Q: The target is a bacterial stress-response A/B barrel domain-containing protein: MIKHIVFWKILKEGTDEDRQKAISQFRQKTEYLKTIIPEIQEATVGYNLNEGDVYHVCIDSVFRSMEELDAYINHPEHLKVREFMNSISFDKTTFDYEF

The starting binder is an antibody Fv: VH: QVQLVQSGAEVKKPGASVKVSCKASGYDLDDFFIHWVRQAPGQGLEWMGRIFYELQIMKYAPRLQDRVTMTRDTSTSTVYMELSSLRSEDTAVYYCARPGPGVNSPMSYWGQGTTVTVSS VL: DVVMTQSPLSLPVTLGQPASISCKSSQSLEYSDGEAYFNWFQQRPGQSPRRLIYEVSNRDSGVPDRFSGSGSGTDFTLKISRVEAEDVGVYYCMQDYDVVPTFGQGTRLEIK

Computed backbone of the complex, before any changes:
Amino acid sequence: MIKHIVFWKILKEGTDEDRQKAISQFRQKTEYLKTIIPEIQEATVGYNLNEGDVYHVCIDSVFRSMEELDAYINHPEHLKVREFMNSISFDKTTFDYEF
Amino acid sequence: QVQLVQSGAEVKKPGASVKVSCKASGYDLDDFFIHWVRQAPGQGLEWMGRIFYELQIMKYAPRLQDRVTMTRDTSTSTVYMELSSLRSEDTAVYYCARPGPGVNSPMSYWGQGTTVTVSS
Amino acid sequence: DVVMTQSPLSLPVTLGQPASISCKSSQSLEYSDGEAYFNWFQQRPGQSPRRLIYEVSNRDSGVPDRFSGSGSGTDFTLKISRVEAEDVGVYYCMQDYDVVPTFGQGTRLEIK
Repeated sequence: MIKHIVFWKILKEGTDEDRQKAISQFRQKTEYLKTIIPEIQEATVGYNLNEGDVYHVCIDSVFRSMEELDAYINHPEHLKVREFMNSISFDKTTFDYEF
Repeated sequence: QVQLVQSGAEVKKPGASVKVSCKASGYDLDDFFIHWVRQAPGQGLEWMGRIFYELQIMKYAPRLQDRVTMTRDTSTSTVYMELSSLRSEDTAVYYCARPGPGVNSPMSYWGQGTTVTVSS
Repeated sequence: DVVMTQSPLSLPVTLGQPASISCKSSQSLEYSDGEAYFNWFQQRPGQSPRRLIYEVSNRDSGVPDRFSGSGSGTDFTLKISRVEAEDVGVYYCMQDYDVVPTFGQGTRLEIK
């Protein structure tokens, strides 16, 4: 099993309220992807409870293999969601591990 | 493919307002900031503001915030920039632009520009 | 506001020769872990601006490899290894580090 975790900093001088609107939309888009991309075993979008200079949003997801993760990453509908997140983001980091 | 198509040239008198449109064509991708940038004749580029209408997030350049309003038609992929209380110094080409696919990829796709002439 | 200062403002170049444009920002453009929010744009005569380089050194799609970007912190450079006739135009640096993006004043590249 592969854990795929991504962190973003979003909306440079956005309020918490603005960022909550963005995360709500990202959650909706993620739930839609879960209905159409069978490779996704789990996916949870979280908003960071810590304040200050932190990553604001994460996704915590699970896949059966690196091959299935690649299928998800290159899926056309996922690419649309990635473009949405990238358009509002100013920092991003990814952490993948096997378990 | 993303294309941004803007409304045509405008001639205005001082004190009037102008409203310039920017429409996405091709594949409809409504989930982006749209930026507005202007360029006076023979001058450089000046950022005016950006809008993400669906999220209700707008930011305007401080020099212009009292005169500029950016809106979107919810039924189309059309964004509008309105500049009020026009002066001759507002004579410029007005561009819309949106980010590209990467993080920190601002202003990848540009409209063709709209010439606004303010003359007394 | 973050001030972006380009040099030179006018750059006459002989065809086939290299060209170099400098841009300095009034503050560091690096955000956490080393990527700088710095871009280069080209505006050919009578055309809309076109992005050439994003994040200091990444060429945009369709940009020839004779264009390269480098730099860090406050000092950035655009190089053209062999200037061609189609490279005539004005080049702008831009920061997107601050919430208010700002452009340099532009460098006009012309063929001698």

Where do they meet?

A: The heavy chain (HC) covers a hydrophobic patch of target Leu11, Phe84 and Ile88, bordered by polar helix residues such as Gln25, Lys29, Glu83 and Ser87. The light chain (LC) reaches target Lys12 and Glu13 in a loop, and Phe90 on a strand. Numbering is sequential along each chain, and residues without HC or LC are the target's. All structures and outcomes here are inferred from computer predictions, not measured.

Q: What comes of HC tyrosine 27 to phenylalanine, HC phenylalanine 33 to serine, HC glutamate 54 to aspartate and LC tyrosine 31 to proline?

A: This mutant ranks far worse than the start, which remains the incumbent, the best design so far. The model cannot place it reliably. HC Phe33 lies against Leu11 and Ile88, and LC Tyr31 against Phe90, so removing both rings plausibly costs hydrophobic contact.

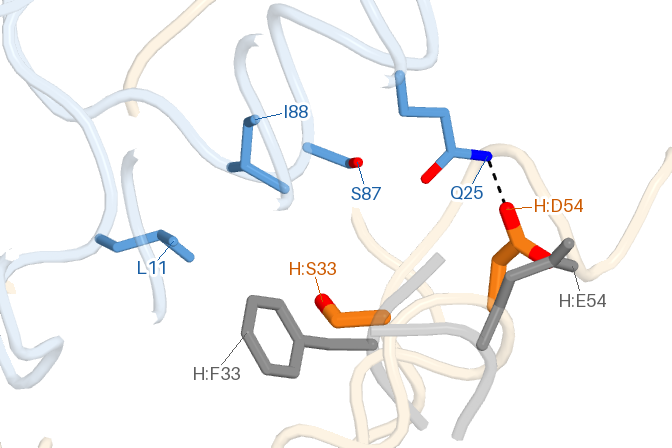
HC phenylalanine 33 to serine and glutamate 54 to aspartate, with old side chains gray, new ones orange, and target Leu11, Gln25 and Ile88 blue. These views use one predicted model apiece and draw its polar contacts as dashes; a bond that most other predictions lack is treated as absent in the text.

Q: And HC aspartate 31 to valine with HC phenylalanine 33 to tryptophan?

A: The pair ranks better and becomes the incumbent. HC Val31 keeps the contacts with Phe84 and Ser87, while HC Glu54 takes over the aspartate's hydrogen bond to Gln25 and salt bridge to Lys29. HC Trp33 leaves Ile88 but holds Leu11 and hydrogen-bonds to the Ser87 backbone, which a phenyl ring cannot do. Either swap could be responsible.

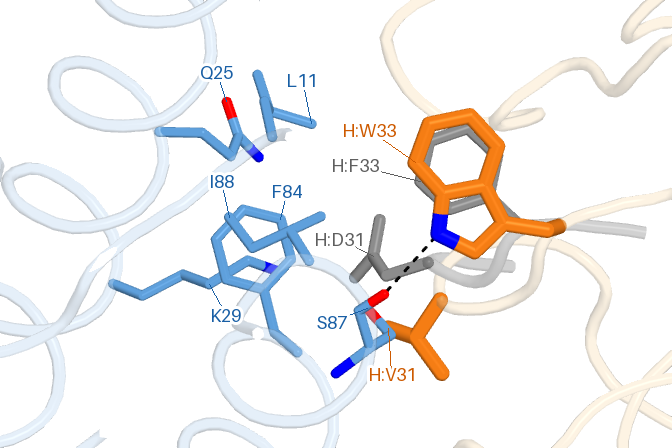
HC aspartate 31 to valine and phenylalanine 33 to tryptophan, near target Leu11, Phe84 and Ser87.

Q: What about HC glutamate 54 to serine with LC valine 99 to serine?

A: It ranks about the same, so the incumbent stays. HC Ser54 gives up Gln25, Lys29 and Phe84, while the LC Ser99 hydroxyl gains a hydrogen bond to Glu13. Loss and gain may cancel.

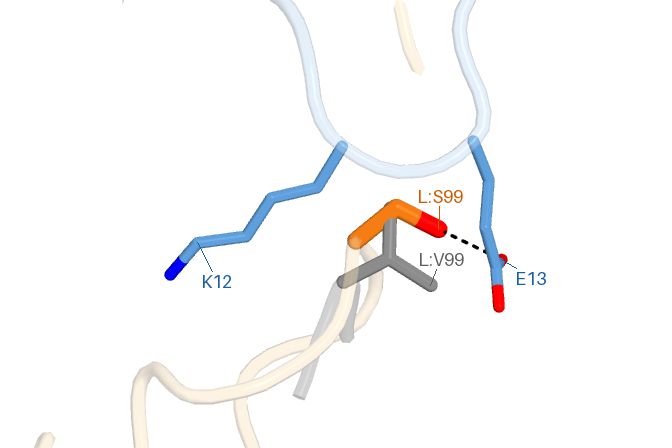
LC valine 99 to serine, beside target Lys12 and Glu13.

Q: How about HC phenylalanine 32 to tyrosine, HC valine 103 to proline, LC tyrosine 31 to arginine and LC glutamate 35 to lysine?

A: By the model, this mutant is more likely to bind, and all four swaps carry forward. The contacts don't explain why. LC Arg31 loses the tyrosine's hold on Lys12 and Phe90, HC Tyr32 only grazes Glu83, and the other two positions have no stable partner before or after.

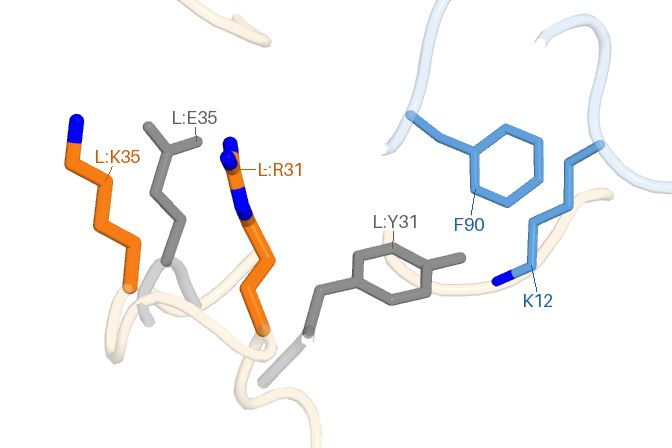
LC tyrosine 31 to arginine and glutamate 35 to lysine, with target Lys12 and Phe90.

Q: What follows from HC tryptophan 33 to glutamine and HC isoleucine 57 to tyrosine?

A: The mutant ranks far worse, with no dependable complex. In the incumbent both positions contact Leu11, with HC Trp33 also bonding to Ser87 and HC Ile57 meeting Asp18. Glutamine lacks the broad ring, and tyrosine may be too bulky.

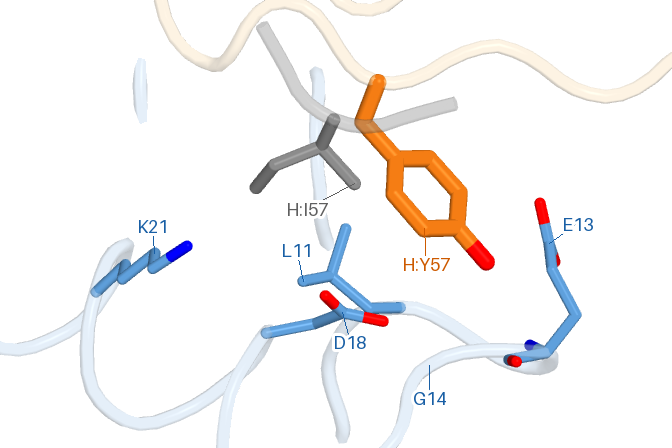
HC isoleucine 57 to tyrosine, near target Leu11, Asp18 and Lys21.

Q: And HC tryptophan 33 to methionine with HC glutamate 54 to leucine?

A: Binding is far less likely, by the model. HC Met33 merely brushes Leu11 and Ser87, HC Leu54 cannot make the glutamate's polar bonds, and HC Leu55 loses Phe84. New LC hydrogen bonds to Phe90 and Lys12 don't compensate. Hydrophobicity alone seems insufficient here.

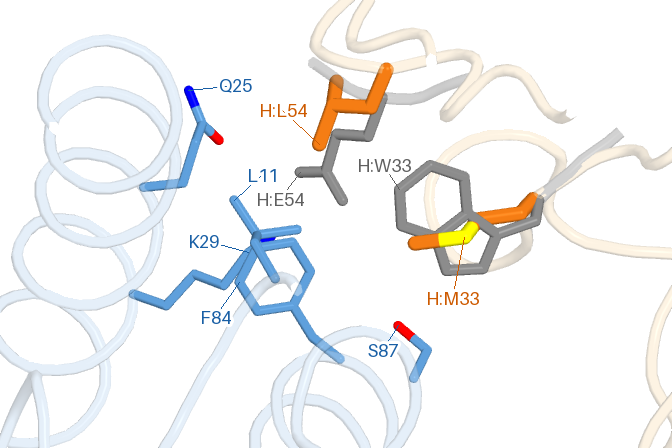
HC glutamate 54 to leucine and tryptophan 33 to methionine, with target Leu11, Gln25 and Ser87.

Q: What of HC valine 31 to tyrosine, HC tryptophan 33 to phenylalanine, HC glutamate 54 to aspartate and LC tyrosine 97 to leucine?

A: Together they rank far worse, and the model settles on no clear arrangement. A large ring replacing HC Val31 may crowd Glu83 and Phe84, phenylalanine cannot keep the tryptophan's bond to Ser87, and aspartate has less reach toward Lys29. LC Tyr97 bonds to Lys12 through backbone, so that swap's role is unclear.

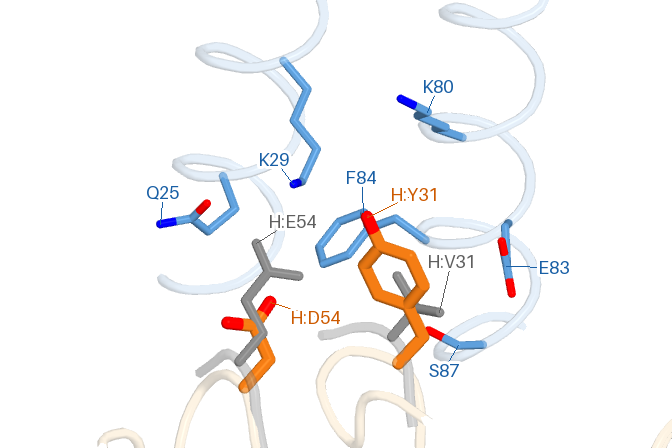
HC valine 31 to tyrosine and glutamate 54 to aspartate, near target Lys29, Glu83 and Phe84.

Q: How does HC glutamate 54 to glutamine fare with HC leucine 55 to tyrosine?

A: It ranks far worse, and its placement is uncertain. Glutamine removes the charge that pairs with Lys29. HC Leu55 nestles among Ala22, Gln25 and Phe84, where a long, rigid tyrosine may not fit.

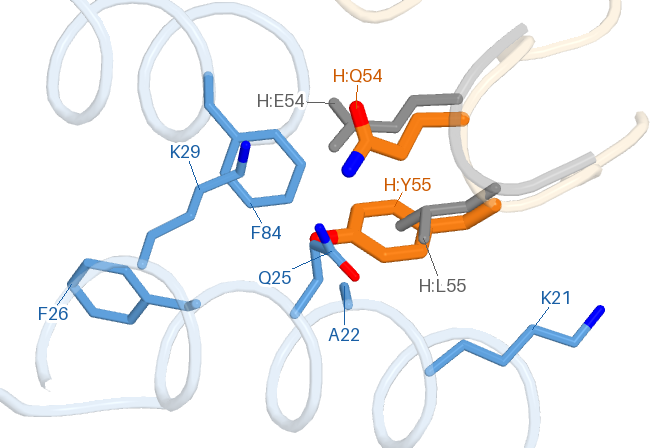
HC leucine 55 to tyrosine and glutamate 54 to glutamine, overlaid on the earlier design's pose near target Ala22, Lys29 and Phe84.

Q: And HC proline 101 to alanine with HC serine 108 to alanine?

A: This mutant ranks better and takes over as incumbent. Neither old residue holds the target steadily, and of the new ones only HC Ala101 skims Glu83. However, HC Tyr32 now rests against Glu83, so the benefit may be indirect, through a change in loop shape.

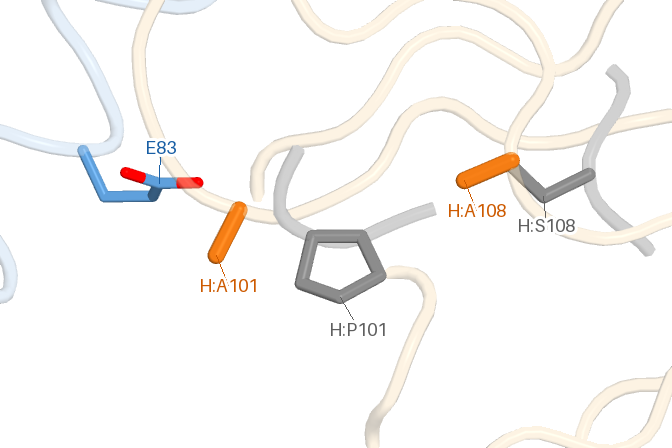
HC proline 101 to alanine and serine 108 to alanine, with target Glu83.

Q: What about HC isoleucine 57 to arginine and LC arginine 31 to leucine?

A: The model finds binding far less likely and offers no trustworthy complex. LC Arg31 has no stable contact to lose, which casts suspicion on the HC swap. Although HC Ile57 adjoins the negative Asp18, the space may suit a compact side chain more than a long positive one.

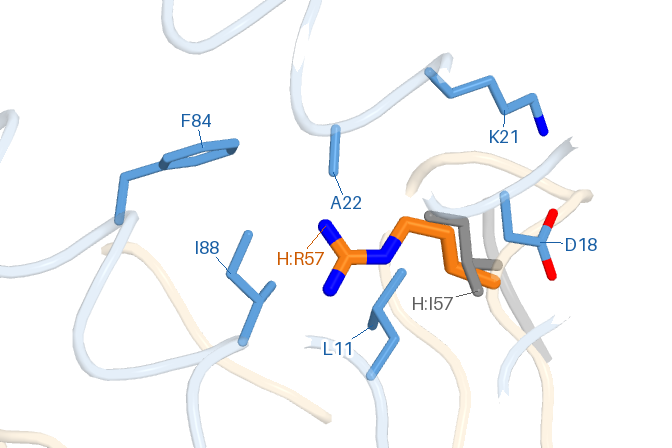
HC isoleucine 57 to arginine, overlaid on the earlier design's pose near target Leu11, Asp18 and Lys21.

Q: And HC valine 31 to asparagine with HC tyrosine 32 to threonine?

A: That ranks worse. HC Asn31 retains Phe84 and Ser87, but both positions lose Glu83, including the tyrosine's hydrogen bond. Threonine is probably too short to reach. HC Phe52 also slips from Ser87, and HC Glu54 from Gln25 and Phe84.

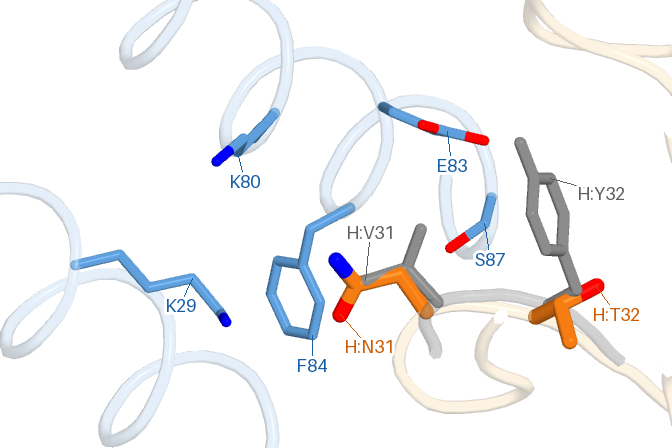
HC valine 31 to asparagine and tyrosine 32 to threonine, beside target Glu83, Phe84 and Ser87.

Q: What do HC glutamate 54 to serine and LC valine 99 to serine do on the present incumbent?

A: This time they rank better, and both are kept. As before, HC Ser54 relinquishes Gln25, Lys29 and Phe84, and LC Ser99 hydrogen-bonds to Glu13, though now without touching Lys12. Such similar contacts don't explain the different result, which suggests the intervening swaps matter.

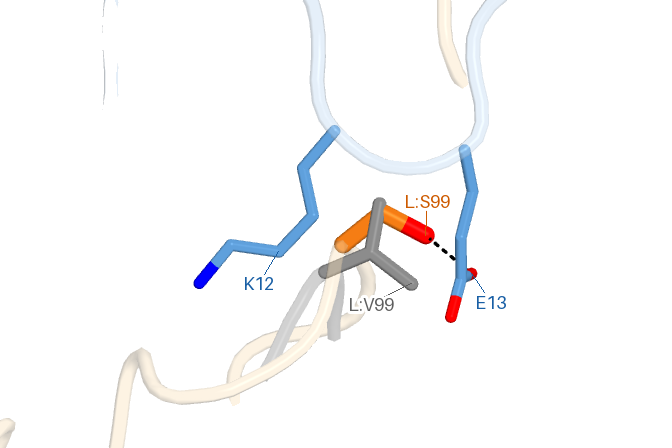
LC valine 99 to serine, with target Lys12 and Glu13.

Q: How about HC glycine 100 to glutamine and LC serine 99 to arginine?

A: They rank far worse. Despite its positive charge, LC Arg99 abandons Glu13 and bonds to the Asn86 backbone. HC Gln100 finds no lasting partner where glycine grazes Glu83. HC Tyr32 also loses Glu83 and HC Val31 its bond to Ser87, suggesting a wider disturbance, although HC Ile57 regains Leu11.

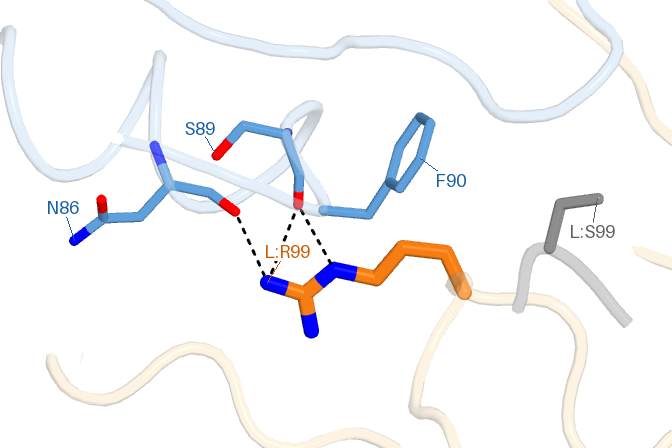
LC serine 99 to arginine, with the old binder overlaid on the new pose near target Asn86, Ser89 and Phe90.

Q: And HC tyrosine 32 to histidine with LC serine 99 to glycine?

A: This mutant is far less likely to bind, by the model. HC His32 scarcely reaches Glu83, and LC Gly99 has no hydroxyl to offer Glu13. Losing the hydrogen bonds to both glutamates is a plausible cause.

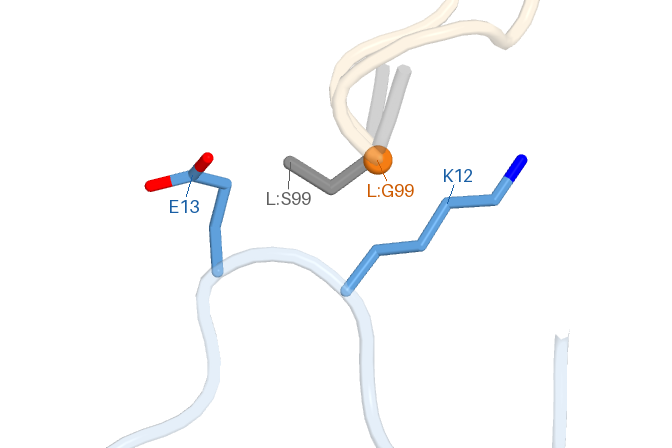
LC serine 99 to glycine, near target Lys12 and Glu13.

Q: What comes of HC leucine 55 to tyrosine with LC aspartate 98 to tyrosine?

A: It ranks far worse and cannot be placed with confidence. LC Asp98 only skirts Lys12 and Glu13, whereas HC Leu55 sits against Ala22, Gln25 and Phe84. Both mutants with HC Tyr55 fare badly, consistent with crowding, though neither isolates it.

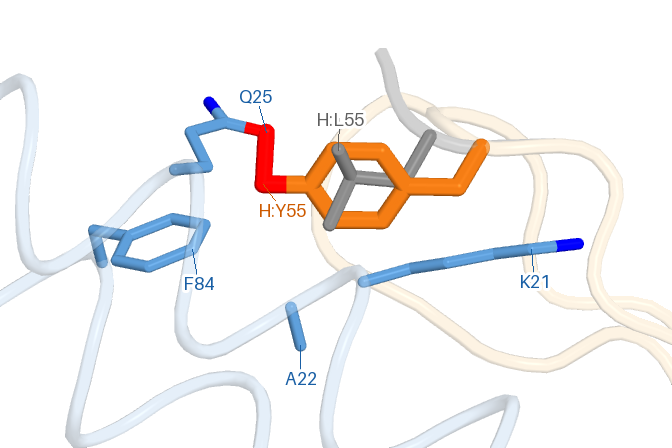
HC leucine 55 to tyrosine, among target Lys21, Ala22, Gln25 and Phe84.

Q: And LC aspartate 96 to serine with LC aspartate 98 to threonine?

A: The ranking is essentially unchanged, and the incumbent stands. Both positions lightly touch Lys12 before and after, and only a faint contact with Glu13 disappears, so these charges appear dispensable.

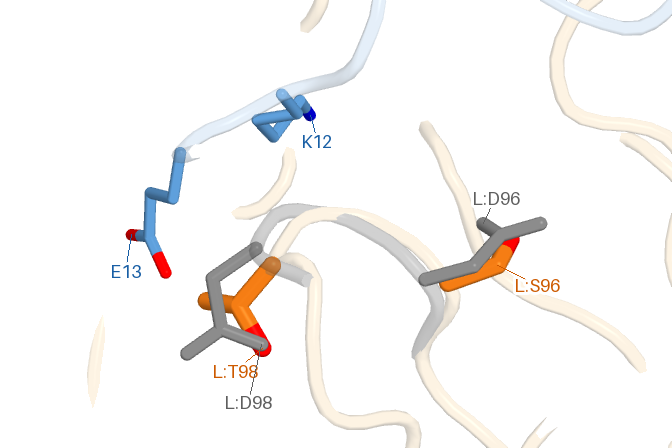
LC aspartate 98 to threonine and aspartate 96 to serine, beside target Lys12 and Glu13.

Q: Which design is best overall?

A: The incumbent, which ranks far better than the start and has a confidently predicted interface: VH: QVQLVQSGAEVKKPGASVKVSCKASGYDLDVYWIHWVRQAPGQGLEWMGRIFYSLQIMKYAPRLQDRVTMTRDTSTSTVYMELSSLRSEDTAVYYCARPGAGPNSPMAYWGQGTTVTVSS VL: DVVMTQSPLSLPVTLGQPASISCKSSQSLERSDGKAYFNWFQQRPGQSPRRLIYEVSNRDSGVPDRFSGSGSGTDFTLKISRVEAEDVGVYYCMQDYDSVPTFGQGTRLEIK

It carries HC Val31, Tyr32, Trp33, Ser54, Ala101, Pro103 and Ala108, and LC Arg31, Lys35 and Ser99.

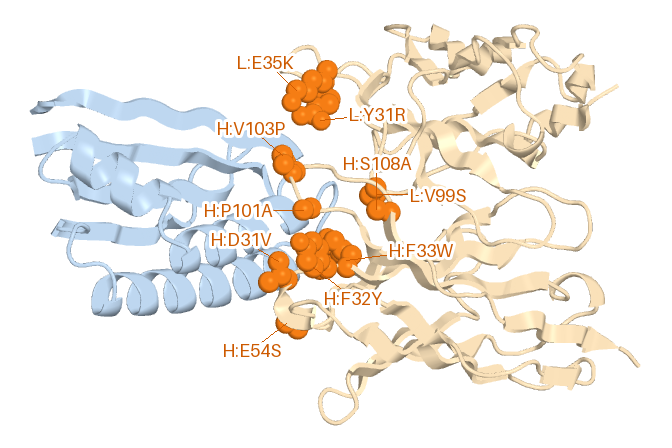
The whole final complex, with the target pale blue, the binder pale orange and side chains that differ from the start as orange spheres.

Q: What does this target want from a binder?

A: The predictions favor a fitted hydrophobic center edged with hydrogen bonds, though every swap comes with others, so individual roles are inferred. HC Val31, Phe52 and Leu55 cover target Phe84, compact HC Ile57 meets Asp18, and HC Trp33 supplies both a ring for Leu11 and a donor for the Ser87 backbone. Hydroxyls on HC Tyr32 and LC Ser99 suit Glu83 and Glu13 respectively, while LC Tyr37 bonds to the Phe90 backbone and the LC Tyr97 backbone to Lys12.

They disfavor mutants that shrink HC Trp33, enlarge HC Leu55 or HC Ile57, or break the bonds to those two glutamates. Charge pairing looks less important than fit, as the best design does without the salt bridge to Lys29.